A binder for this site on peroxynitrite isomerase Rv2717c from Arabidopsis thaliana faces a mixed chemical problem. The strands and loops set greasy side chains among histidines and charged groups, so covering the former risks stripping water from the latter without offering a partner in return. The structures and binding effects described here may be plausible, but all are computed and none is measured.

The target sequence is: MNQLQQLQNPGESPPVHPFVAPLSYLLGTWRGQGEGEYPTIPSFRYGEEIRFSHSGKPVIAYTQKTWKLESGAPMHAESGYFRPRPDGSIEVVIAQSTGLVEVQKGTYNVDEQSIKLKSDLVGNASKVKEISREFELVDGKLSYVVRMSTTTNPLQPHLKAILDKL

The starting binder, a nanobody, is: EVKLVESGGGLVQPGGSLRLSCAASGFILSDYFSGWYRQTPGKQRDLVADISYGGGKDYGDSVKGRFTISRDNTKNTVYLQMNSLKPEDTAVYYCAAINGFYLLLSYWGQGTQVTVSS

Folding the sequences together gives this model.
């Protein structure tokens, strides 16, 4: 029998783990729009929904989906886990629907409400070498920038978005 | 072998029409946003038209109402009907199958020239 389950009211979410607590502002569902570009591809826009959730363990579950704004057609999706630690360090693991996998490492800042990540591993990728991800809460909206390098291009912006909390 | 092959380009007078074809082999075209981009010398490739796996269509602003994209899934081919052609439509037209995200699933044809002049 799980001690933690006995301490919680039925039908309620478990308490937020102390490691997750500094990032509690992320928990919930976010929806908004993004833009993508890169040398050799045309720019594009997309709708996006991101969900952050937890089970009371020291991790945040992350899911994401995107769609074409005009038609609603699905575009890109990914999921993974954010694993913050008390010293302000964080590891993120992501699986993309394309088969690309990332191990991201970096820091979070409670006062800035930001997370800054650089890839430690990019797997199942032919041209992509590095991915960095920055998240920040700005005026109550979740903002991110994904930067990417390839075999032929240096690290530079690829995706950015601004999302409202639902 | 993954391959996109364009055809149907050429020289046409202003007000004329052309139909471009792009046949895909080695992959299922309808699994992508597939369609047409164009490029003039010294400029980036611009969206002309694309079509999603579910049939949703998107057009560049300068071609709306004049160009029509379609796809024949049994022939694994995407088409561009270009009507009311103008000199500013002169470009190399590229067929593409694009995910966009992280460049993992982007394929491009070699291009076909369209020239609109008197």
């Amino acid at each position: 029998m799980n001690q933690l389950q006995q301490l919680q009211n039925p039908g309620e979410s478990p308490p937020v783990h102390p490691f997750v607590a500094p990032l509690s502002y992320l928990l919930g569902t976010w929806r908004g729009q993004g833009e993508g570009e890169y040398p050799t591809i045309p720019s594009f826009r997309y709708g996006e929904e991101i969900r952050f959730s937890h089970s009371g363990k020291p991790v945040i579950a992350y899911t994401q989906k995107t769609w074409k704004l005009e038609s609603g057609a699905p575009m890109h999706a990914e999921s993974g886990y954010f694993r913050p630690r008390p010293d302000g360090s964080i590891e993120v693991v992501i699986a993309q629907s394309t088969g690309l996998v990332e191990v991201q490492k970096g820091t979070y800042n409670v006062d800035e409400q930001s997370i800054k990540l650089k890839s430690d591993l990019v797997g199942n990728a032919s041209k992509v070498k590095e991915i960095s991800r920055e998240f920040e809460l700005v005026d109550g909206k979740l903002s991110y920038v994904v930067r990417m390098s390839t075999t032929t291009n240096p690290l530079q912006p690829h995706l950015k978005a601004i999302l409202d909390k639902l | 072998e993954v391959k996109l092959v364009e055809s149907g380009g050429g020289l046409v007078q202003p007000g004329g029409s052309l139909r471009l074809s792009c046949a895909a082999s080695g992959f299922i075209l309808s699994d992508y946003f597939s369609g047409w981009y164009r490029q003039t010398p010294g400029k980036q490739r611009d969206l002309v038209a694309d079509i999603s796996y579910g049939g949703g269509k998107d057009y560049g602003d300068s071609v709306k109402g004049r160009f029509t994209i379609s796809r024949d899934n049994t022939k694994n081919t995407v088409y561009l009907q270009m009507n009311s052609l103008k000199p500013e439509d002169t470009a190399v037209y590229y067929c593409a199958a694009i995910n966009g995200f992280y460049l993992l699933l982007s394929y491009w044809g070699q291009g076909t020239q369209v020239t609109v002049s008197s």

Numbering runs sequentially along each chain and follows no antibody scheme. Every swap is in the binder, whose recognition loops are CDR1, CDR2 and CDR3. Each variant is compared with the parent sequence, meaning the best design so far.

The first variant pairs p.Gly100Tyr with p.Phe101Gly in CDR3. Neither old residue has assignable contacts, because the starting binder cannot be placed reliably on the target. The predicted consequence is strengthened binding, and both swaps are kept. Tyr100 rests against the target's Phe44, Lys68 and Met75, while Gly101 grazes the target's His76 and His158. The new ring plausibly anchors the loop, though removing its bulky neighbour may also help.

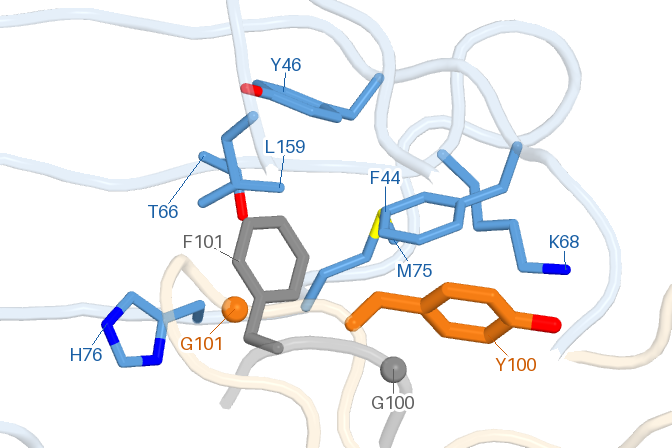
The swaps p.Gly100Tyr and p.Phe101Gly are shown with old side chains gray, new ones orange, and target residues, including Phe44, Lys68 and Met75, blue. Each close-up shows one of several predicted models, with close polar atoms joined by dashes; the text counts only contacts that most of the models share.

Next come p.Gly101Pro, p.Tyr102Leu and p.Leu103Gly. In the parent sequence, Gly101 makes its light contacts, Tyr102 lies against target Arg133, Val146 and Leu159, and Leu103 meets target Leu100 and Met148. In predicted binding, the variant is on par with the parent sequence, which stays. The binder shifts: Pro101 reaches target His76 and Leu159, Leu102 moves onto target Met148, and both backbones hydrogen-bond to target His158. Gains and losses appear to cancel.

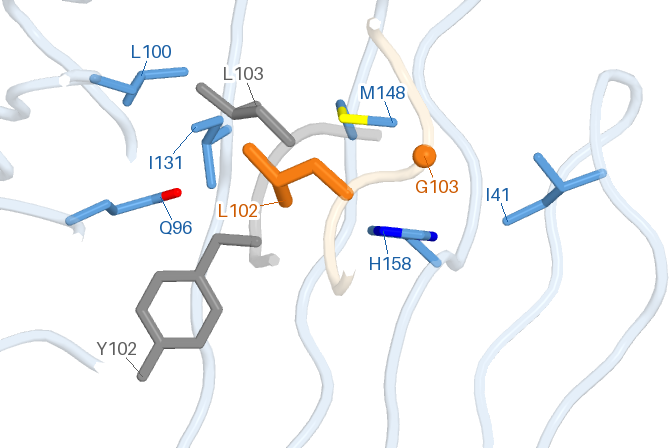
The swaps p.Tyr102Leu and p.Leu103Gly appear near target Ile41, Met148 and His158, with the old binder overlaid on the new pose.

The single swap p.Leu103His puts a polar ring in place of the leucine touching target Leu100 and Met148. Modelled binding remains comparable, and the swap is not kept. His103 leans on target Thr98 and hydrogen-bonds to the side chain and backbone of target Ser126. These bonds may only repay the lost greasy contact.

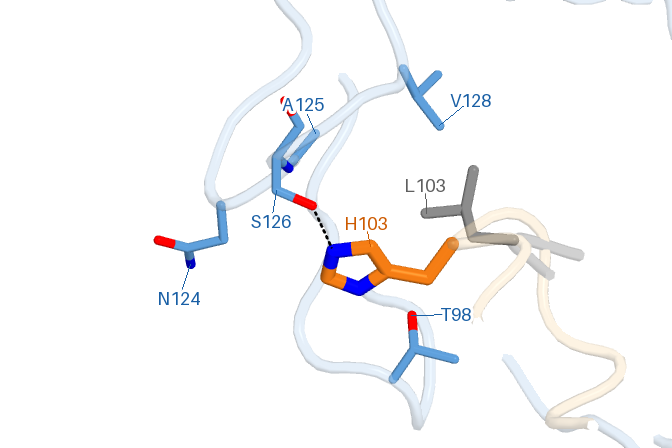
The swap p.Leu103His appears near target Thr98 and Ser126, with the old binder overlaid on the new pose.

Another variant combines p.Tyr100Gly, p.Tyr102Pro and p.Leu104Ala. It replaces the tyrosines facing target Phe44 and Val146, respectively, and a leucine resting on target Ile41. Carrying these swaps, the binder is expected to attach less firmly, so they are dropped. No reliable pose remains. Losing the Tyr100 ring is a plausible cause, but the three effects cannot be separated.

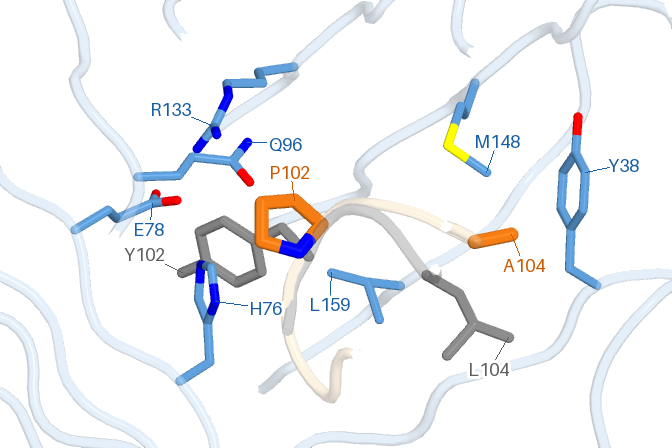
The swaps p.Tyr102Pro and p.Leu104Ala are drawn with target His76, Arg133, Met148 and Leu159.

The swaps p.Phe33Met, p.Tyr100Ser and p.Tyr102Arg alter the same tyrosines and a CDR1 ring that lies against target Lys68, Ala73, Pro74 and Met75. The calculations predict weakened binding, and the parent sequence stands. Again the binder cannot be placed with confidence. Removing three rings probably costs packing, and an arginine could be repelled by target Arg133.

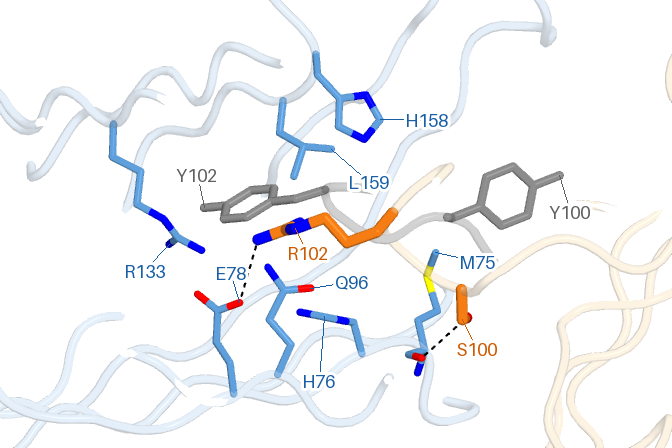
The swaps p.Tyr100Ser and p.Tyr102Arg appear near target Met75, Glu78 and Arg133, with the old binder overlaid on the new pose.

With p.Tyr102Leu and p.Leu104Ala, the changes fall on the ring beside target Arg133, Val146 and Leu159 and the leucine on target Ile41. Against the target, this form is predicted to perform on a par with the parent sequence, and it is not adopted. In a shifted pose, Leu102 finds target Gln96, Leu100, Ile131 and Met148, and Ala104 also meets that methionine. Binder Asn99 and Gly101 gain hydrogen bonds to target His76. This surface seems to accept more than one nonpolar arrangement.

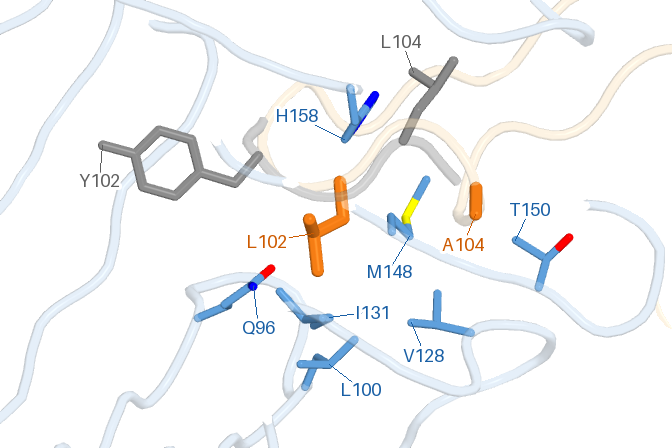
The swaps p.Tyr102Leu and p.Leu104Ala are drawn with target Gln96, Leu100, Ile131 and Met148.

The next variant joins p.Gly56Ile in CDR2 to p.Leu104Gly and p.Leu105Ile. Gly56 has no lasting contact, Leu104 rests on target Ile41, and Leu105 brushes target Ser126. The predicted consequence is greatly strengthened binding, and this becomes the parent sequence. Ile56 now sits against target Ala73, Gly104 skims target Met148, and Ile105 has no stable partner. Added CDR2 packing and a less crowded CDR3 could both contribute, although these modest contacts do not fully explain so large a gain.

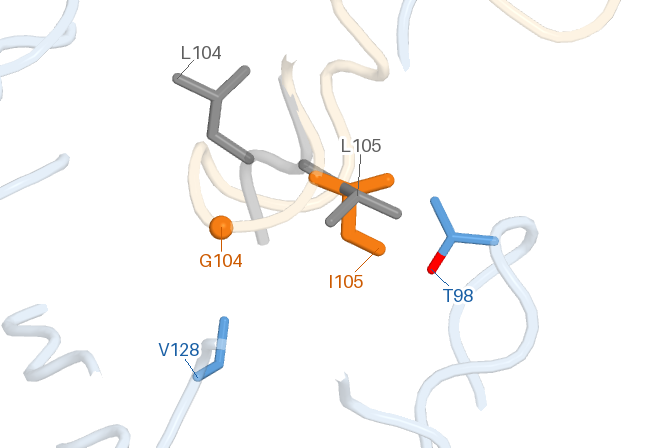
The swaps p.Leu104Gly and p.Leu105Ile appear near target Thr98 and Val128, with the old binder overlaid on the new pose.

Now consider p.Phe33Tyr, p.Asn99Gln and p.Ser106Gly. Phe33 covers target Lys68 and Ala73 through Met75, Asn99 just reaches target Thr98, and Ser106 has no persistent contact. In predicted binding, the variant is probably inferior to the parent sequence and is set aside. Yet Tyr33 hydrogen-bonds to the backbone of target Pro74, Gln99 settles against target Thr98, and Gly106 brushes target Thr40 and Ile41. The contacts do not explain a loss, though another glycine might make the loop costlier to order.

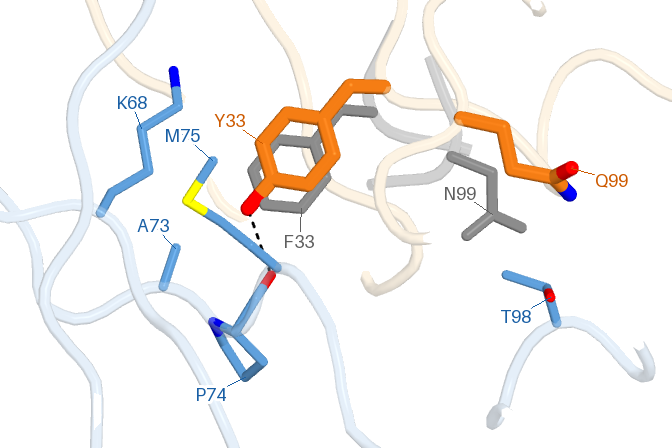
The swaps p.Phe33Tyr and p.Asn99Gln are drawn with target Lys68, Pro74, Met75 and Thr98.

On its own, p.Leu103Gly removes a leucine that by now rests on target His158 and bonds to it through the backbone. Modelled binding improves, and the swap is carried forward. Gly103 lightly touches target Gln96, Leu100, Val128 and Met148. The backbone of binder Tyr102 gains a hydrogen bond to target Gln96, while binder Asp58 loses its salt bridge to target Lys68. Glycine may let the loop settle more comfortably. The same swap brought no net gain earlier among different neighbours, so its value seems to depend on context.

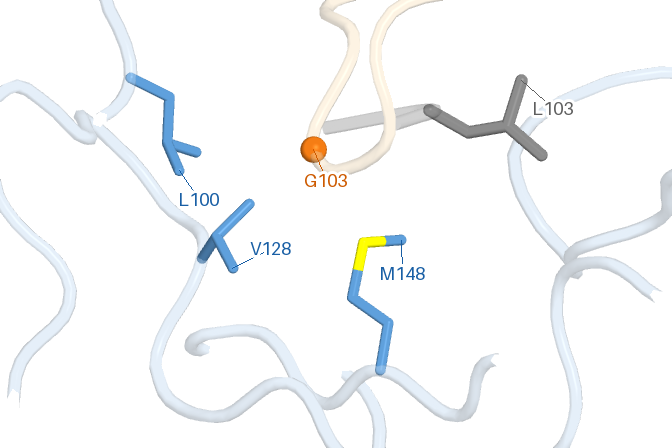
The swap p.Leu103Gly appears near target Leu100, Val128 and Met148, with the old binder overlaid on the new pose.

The pair p.Asp58Trp and p.Tyr102Glu follows. Asp58 hydrogen-bonds to target Ser71, and Tyr102 lies among target His76, Glu78, Gln96, Arg133, Val146 and Leu159. Carrying both swaps, the binder is expected to attach far less firmly, and neither is kept. Trp58 lies against target Glu70, while Glu102 gives up the tyrosine's partners for target Thr98. A carboxylate is costly to bury and probably suits that partly greasy patch poorly, though the tryptophan may share the blame.

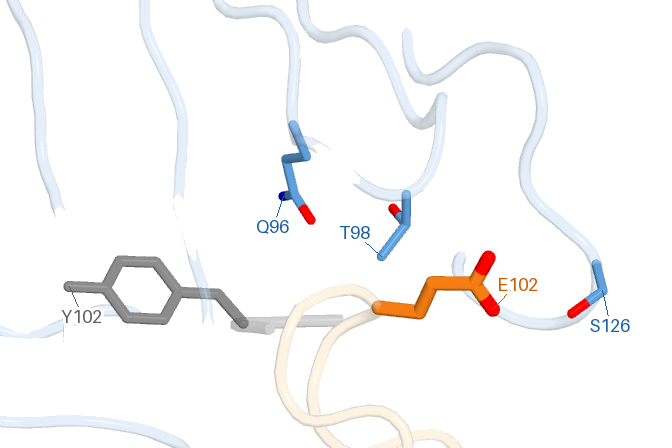
The swap p.Tyr102Glu appears near target Gln96, Thr98 and Ser126, with the old binder overlaid on the new pose.

In the variant with p.Tyr100Gly and p.Ile105Leu, the old tyrosine contacts target Phe44 and Met75, and the old isoleucine has no regular partner. The calculations predict much weaker binding, so the parent sequence stays. No dependable pose is found. Since Leu105 is compatible with a defined pose in earlier designs, the missing ring at position 100 is the likelier cause.

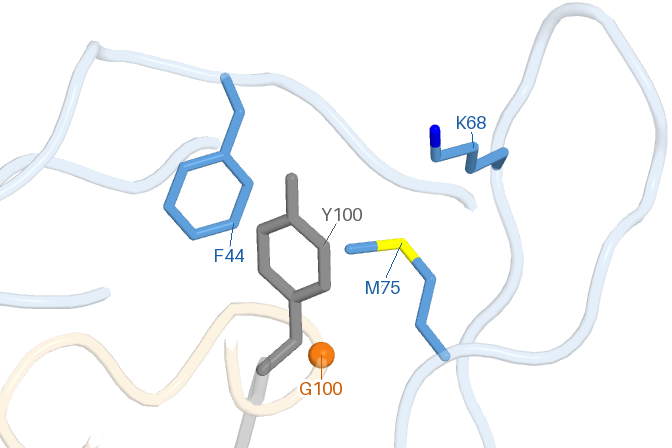
The swap p.Tyr100Gly is drawn with target Phe44, Lys68 and Met75.

In CDR2, p.Ile56Leu and p.Asp58Gln change the residues that touch target Ala73 and bond to target Ser71, respectively. This form is predicted to perform worse than the parent sequence and is dropped. Leu56 still meets target Ala73, but Gln58 only skims target Lys68, Glu70 and Ser71. Losing the hydrogen bond or the negative charge near that lysine may matter, as may leucine's different branching.

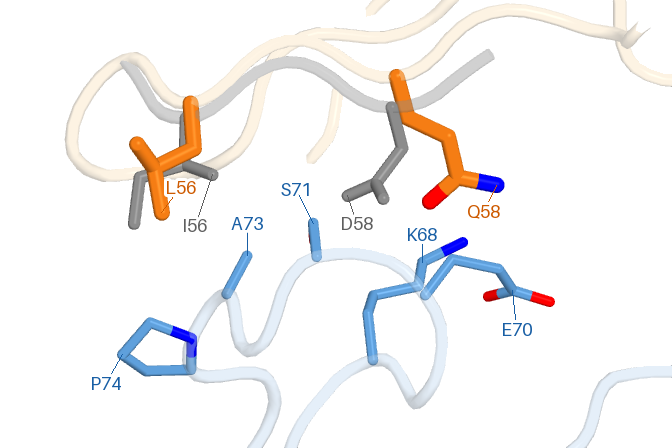
The swaps p.Ile56Leu and p.Asp58Gln are drawn with target Lys68, Glu70, Ser71 and Ala73.

The swaps p.Phe33Tyr and p.Asn99Gln return, now with p.Tyr102Pro. Beforehand, Phe33 covers the patch around target Pro74, Asn99 grazes target Thr98, and Tyr102 occupies the patch around target Val146. The predicted consequence is strengthened binding, and all three enter the parent sequence. Tyr33 bonds to the backbone of target Pro74, and Gln99 rests on target Thr98. Pro102 fits against target His76, Ile131, Arg133, Val146 and Leu159, keeping the backbone bond to target Gln96. The backbones of binder Tyr100 and Gly101 gain bonds to target His76 and His158, respectively. Proline may hold the loop in a shape suited to these bonds, although no variant tests it alone.

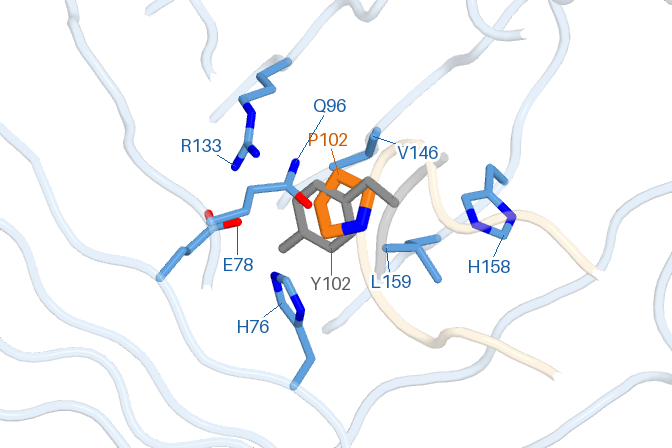
The swap p.Tyr102Pro is drawn with target His76, Gln96, Arg133, Val146 and Leu159.

The next combination is p.Asp50Tyr, p.Tyr53His and p.Gln99His. Asp50 forms a salt bridge with target Lys68, Tyr53 touches target Met75 and bonds to its backbone, and Gln99 meets target Thr98. In predicted binding, the variant is far inferior to the parent sequence and is discarded. It has no trustworthy pose. Trading a charge partner for a bulky ring is a reasonable suspect, but either histidine could contribute.

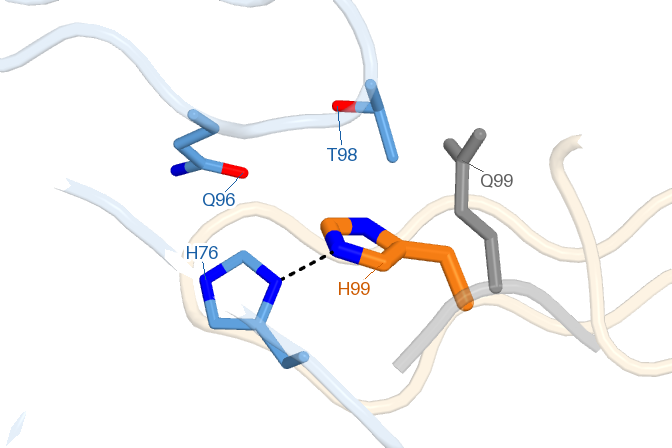
The swap p.Gln99His is drawn with target His76, Gln96 and Thr98.

Another variant carries p.Tyr33Phe, p.Lys57Thr and p.Gln99Leu. Tyr33 bonds to the backbone of target Pro74, Lys57 has no lasting contact, and Gln99 lies on target Thr98. Modelled binding remains comparable, leaving the parent sequence in place. Phe33 retains the ring contacts without the hydrogen bond, and Leu99 still meets target Thr98. Packing seems to matter more than polar groups at these two positions.

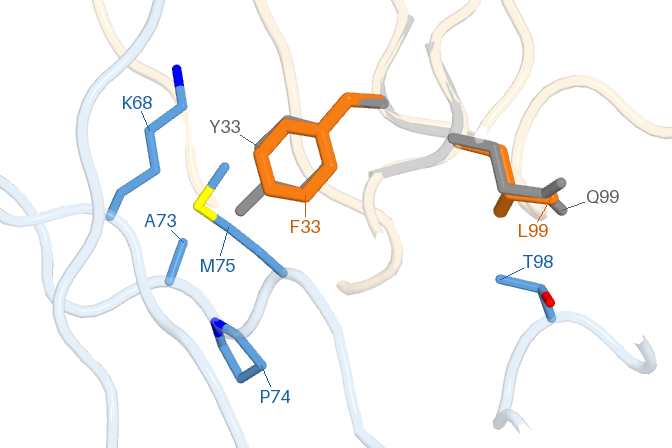
The swaps p.Tyr33Phe and p.Gln99Leu are drawn with target Lys68, Pro74, Met75 and Thr98.

The lone swap p.Tyr53Val replaces the ring that touches and hydrogen-bonds to target Met75. Carrying it, the binder is expected to attach about as firmly, and it is not adopted. Val53 makes no sustained contact. Elsewhere, binder Asp58 bonds to target Ser71, and binder Lys64 forms a salt bridge with target Glu70, although binder Asp61 brings a like charge near that glutamate. Tyr53 appears dispensable, perhaps because the new bonds compensate.

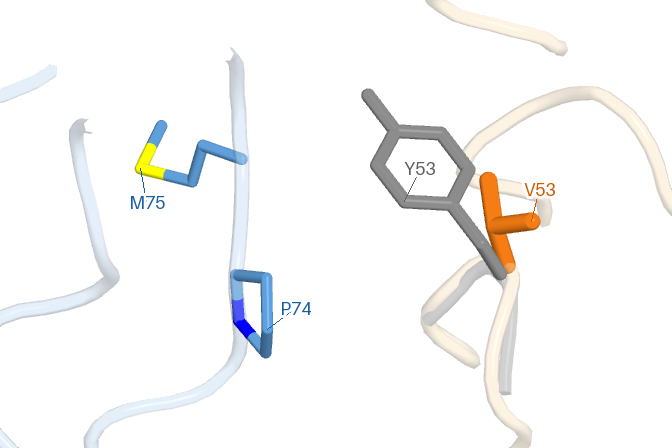
The swap p.Tyr53Val is drawn with target Pro74 and Met75.

The swaps p.Asp50Phe and p.Gly101Asp change the salt-bridge partner of target Lys68 and the glycine whose backbone bonds to target His158. The calculations predict much weaker binding, and the parent sequence stands. The binder has no reliable placement, as with the other aromatic replacement of Asp50. That again suggests the salt bridge matters, though an aspartate at position 101 could also crowd the loop or bury a charge.

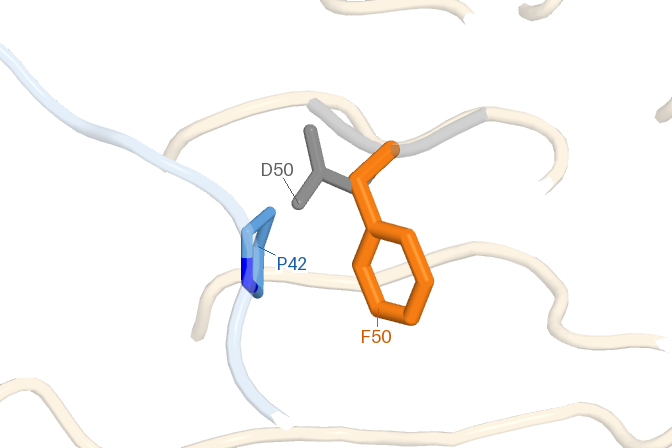
The swap p.Asp50Phe appears with target Pro42, with the old binder overlaid on the new pose.

The best design overall carries p.Phe33Tyr, p.Gly56Ile, p.Asn99Gln, p.Gly100Tyr, p.Phe101Gly, p.Tyr102Pro, p.Leu103Gly, p.Leu104Gly and p.Leu105Ile. It has a confidently modelled interface and is predicted to bind far better than the starting nanobody.

Its sequence is: EVKLVESGGGLVQPGGSLRLSCAASGFILSDYYSGWYRQTPGKQRDLVADISYGGIKDYGDSVKGRFTISRDNTKNTVYLQMNSLKPEDTAVYYCAAIQYGPGGISYWGQGTQVTVSS

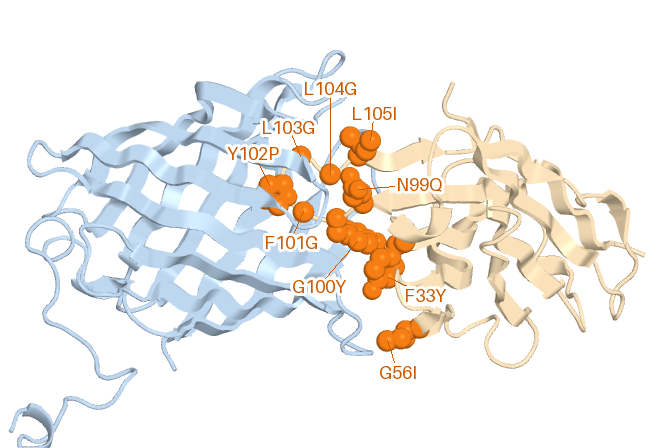
The whole final complex is shown with the target pale blue, the binder pale orange, and side chains that differ from the start as orange spheres.

For this target, the predictions favor a CDR3 that combines an aromatic anchor with a closely fitting backbone. Binder position 100 takes a tyrosine against target Ile41, Phe44 and Met75. Position 102 suits an uncharged residue that packs well, with proline in the best design. Glycines at 101, 103 and 104 appear to give the loop room to hydrogen-bond to target His76, Gln96 and His158.

Around that core, the predictions favor an aromatic ring at binder position 33, isoleucine at 56 against target Ala73, and aspartates at 50 and 58, both paired with target Lys68 in the final model. Binder Tyr37, Ile98, Ser106 and Trp108 also engage the target loop from Thr40 to Pro42, though their separate contributions are untested. Binder positions 53, 57 and 99 tolerate some change. The moves to avoid, each seen only alongside other swaps, are removing the ring at 100, placing charge at 101 or 102, and replacing either aspartate, especially with a bulky aromatic side chain.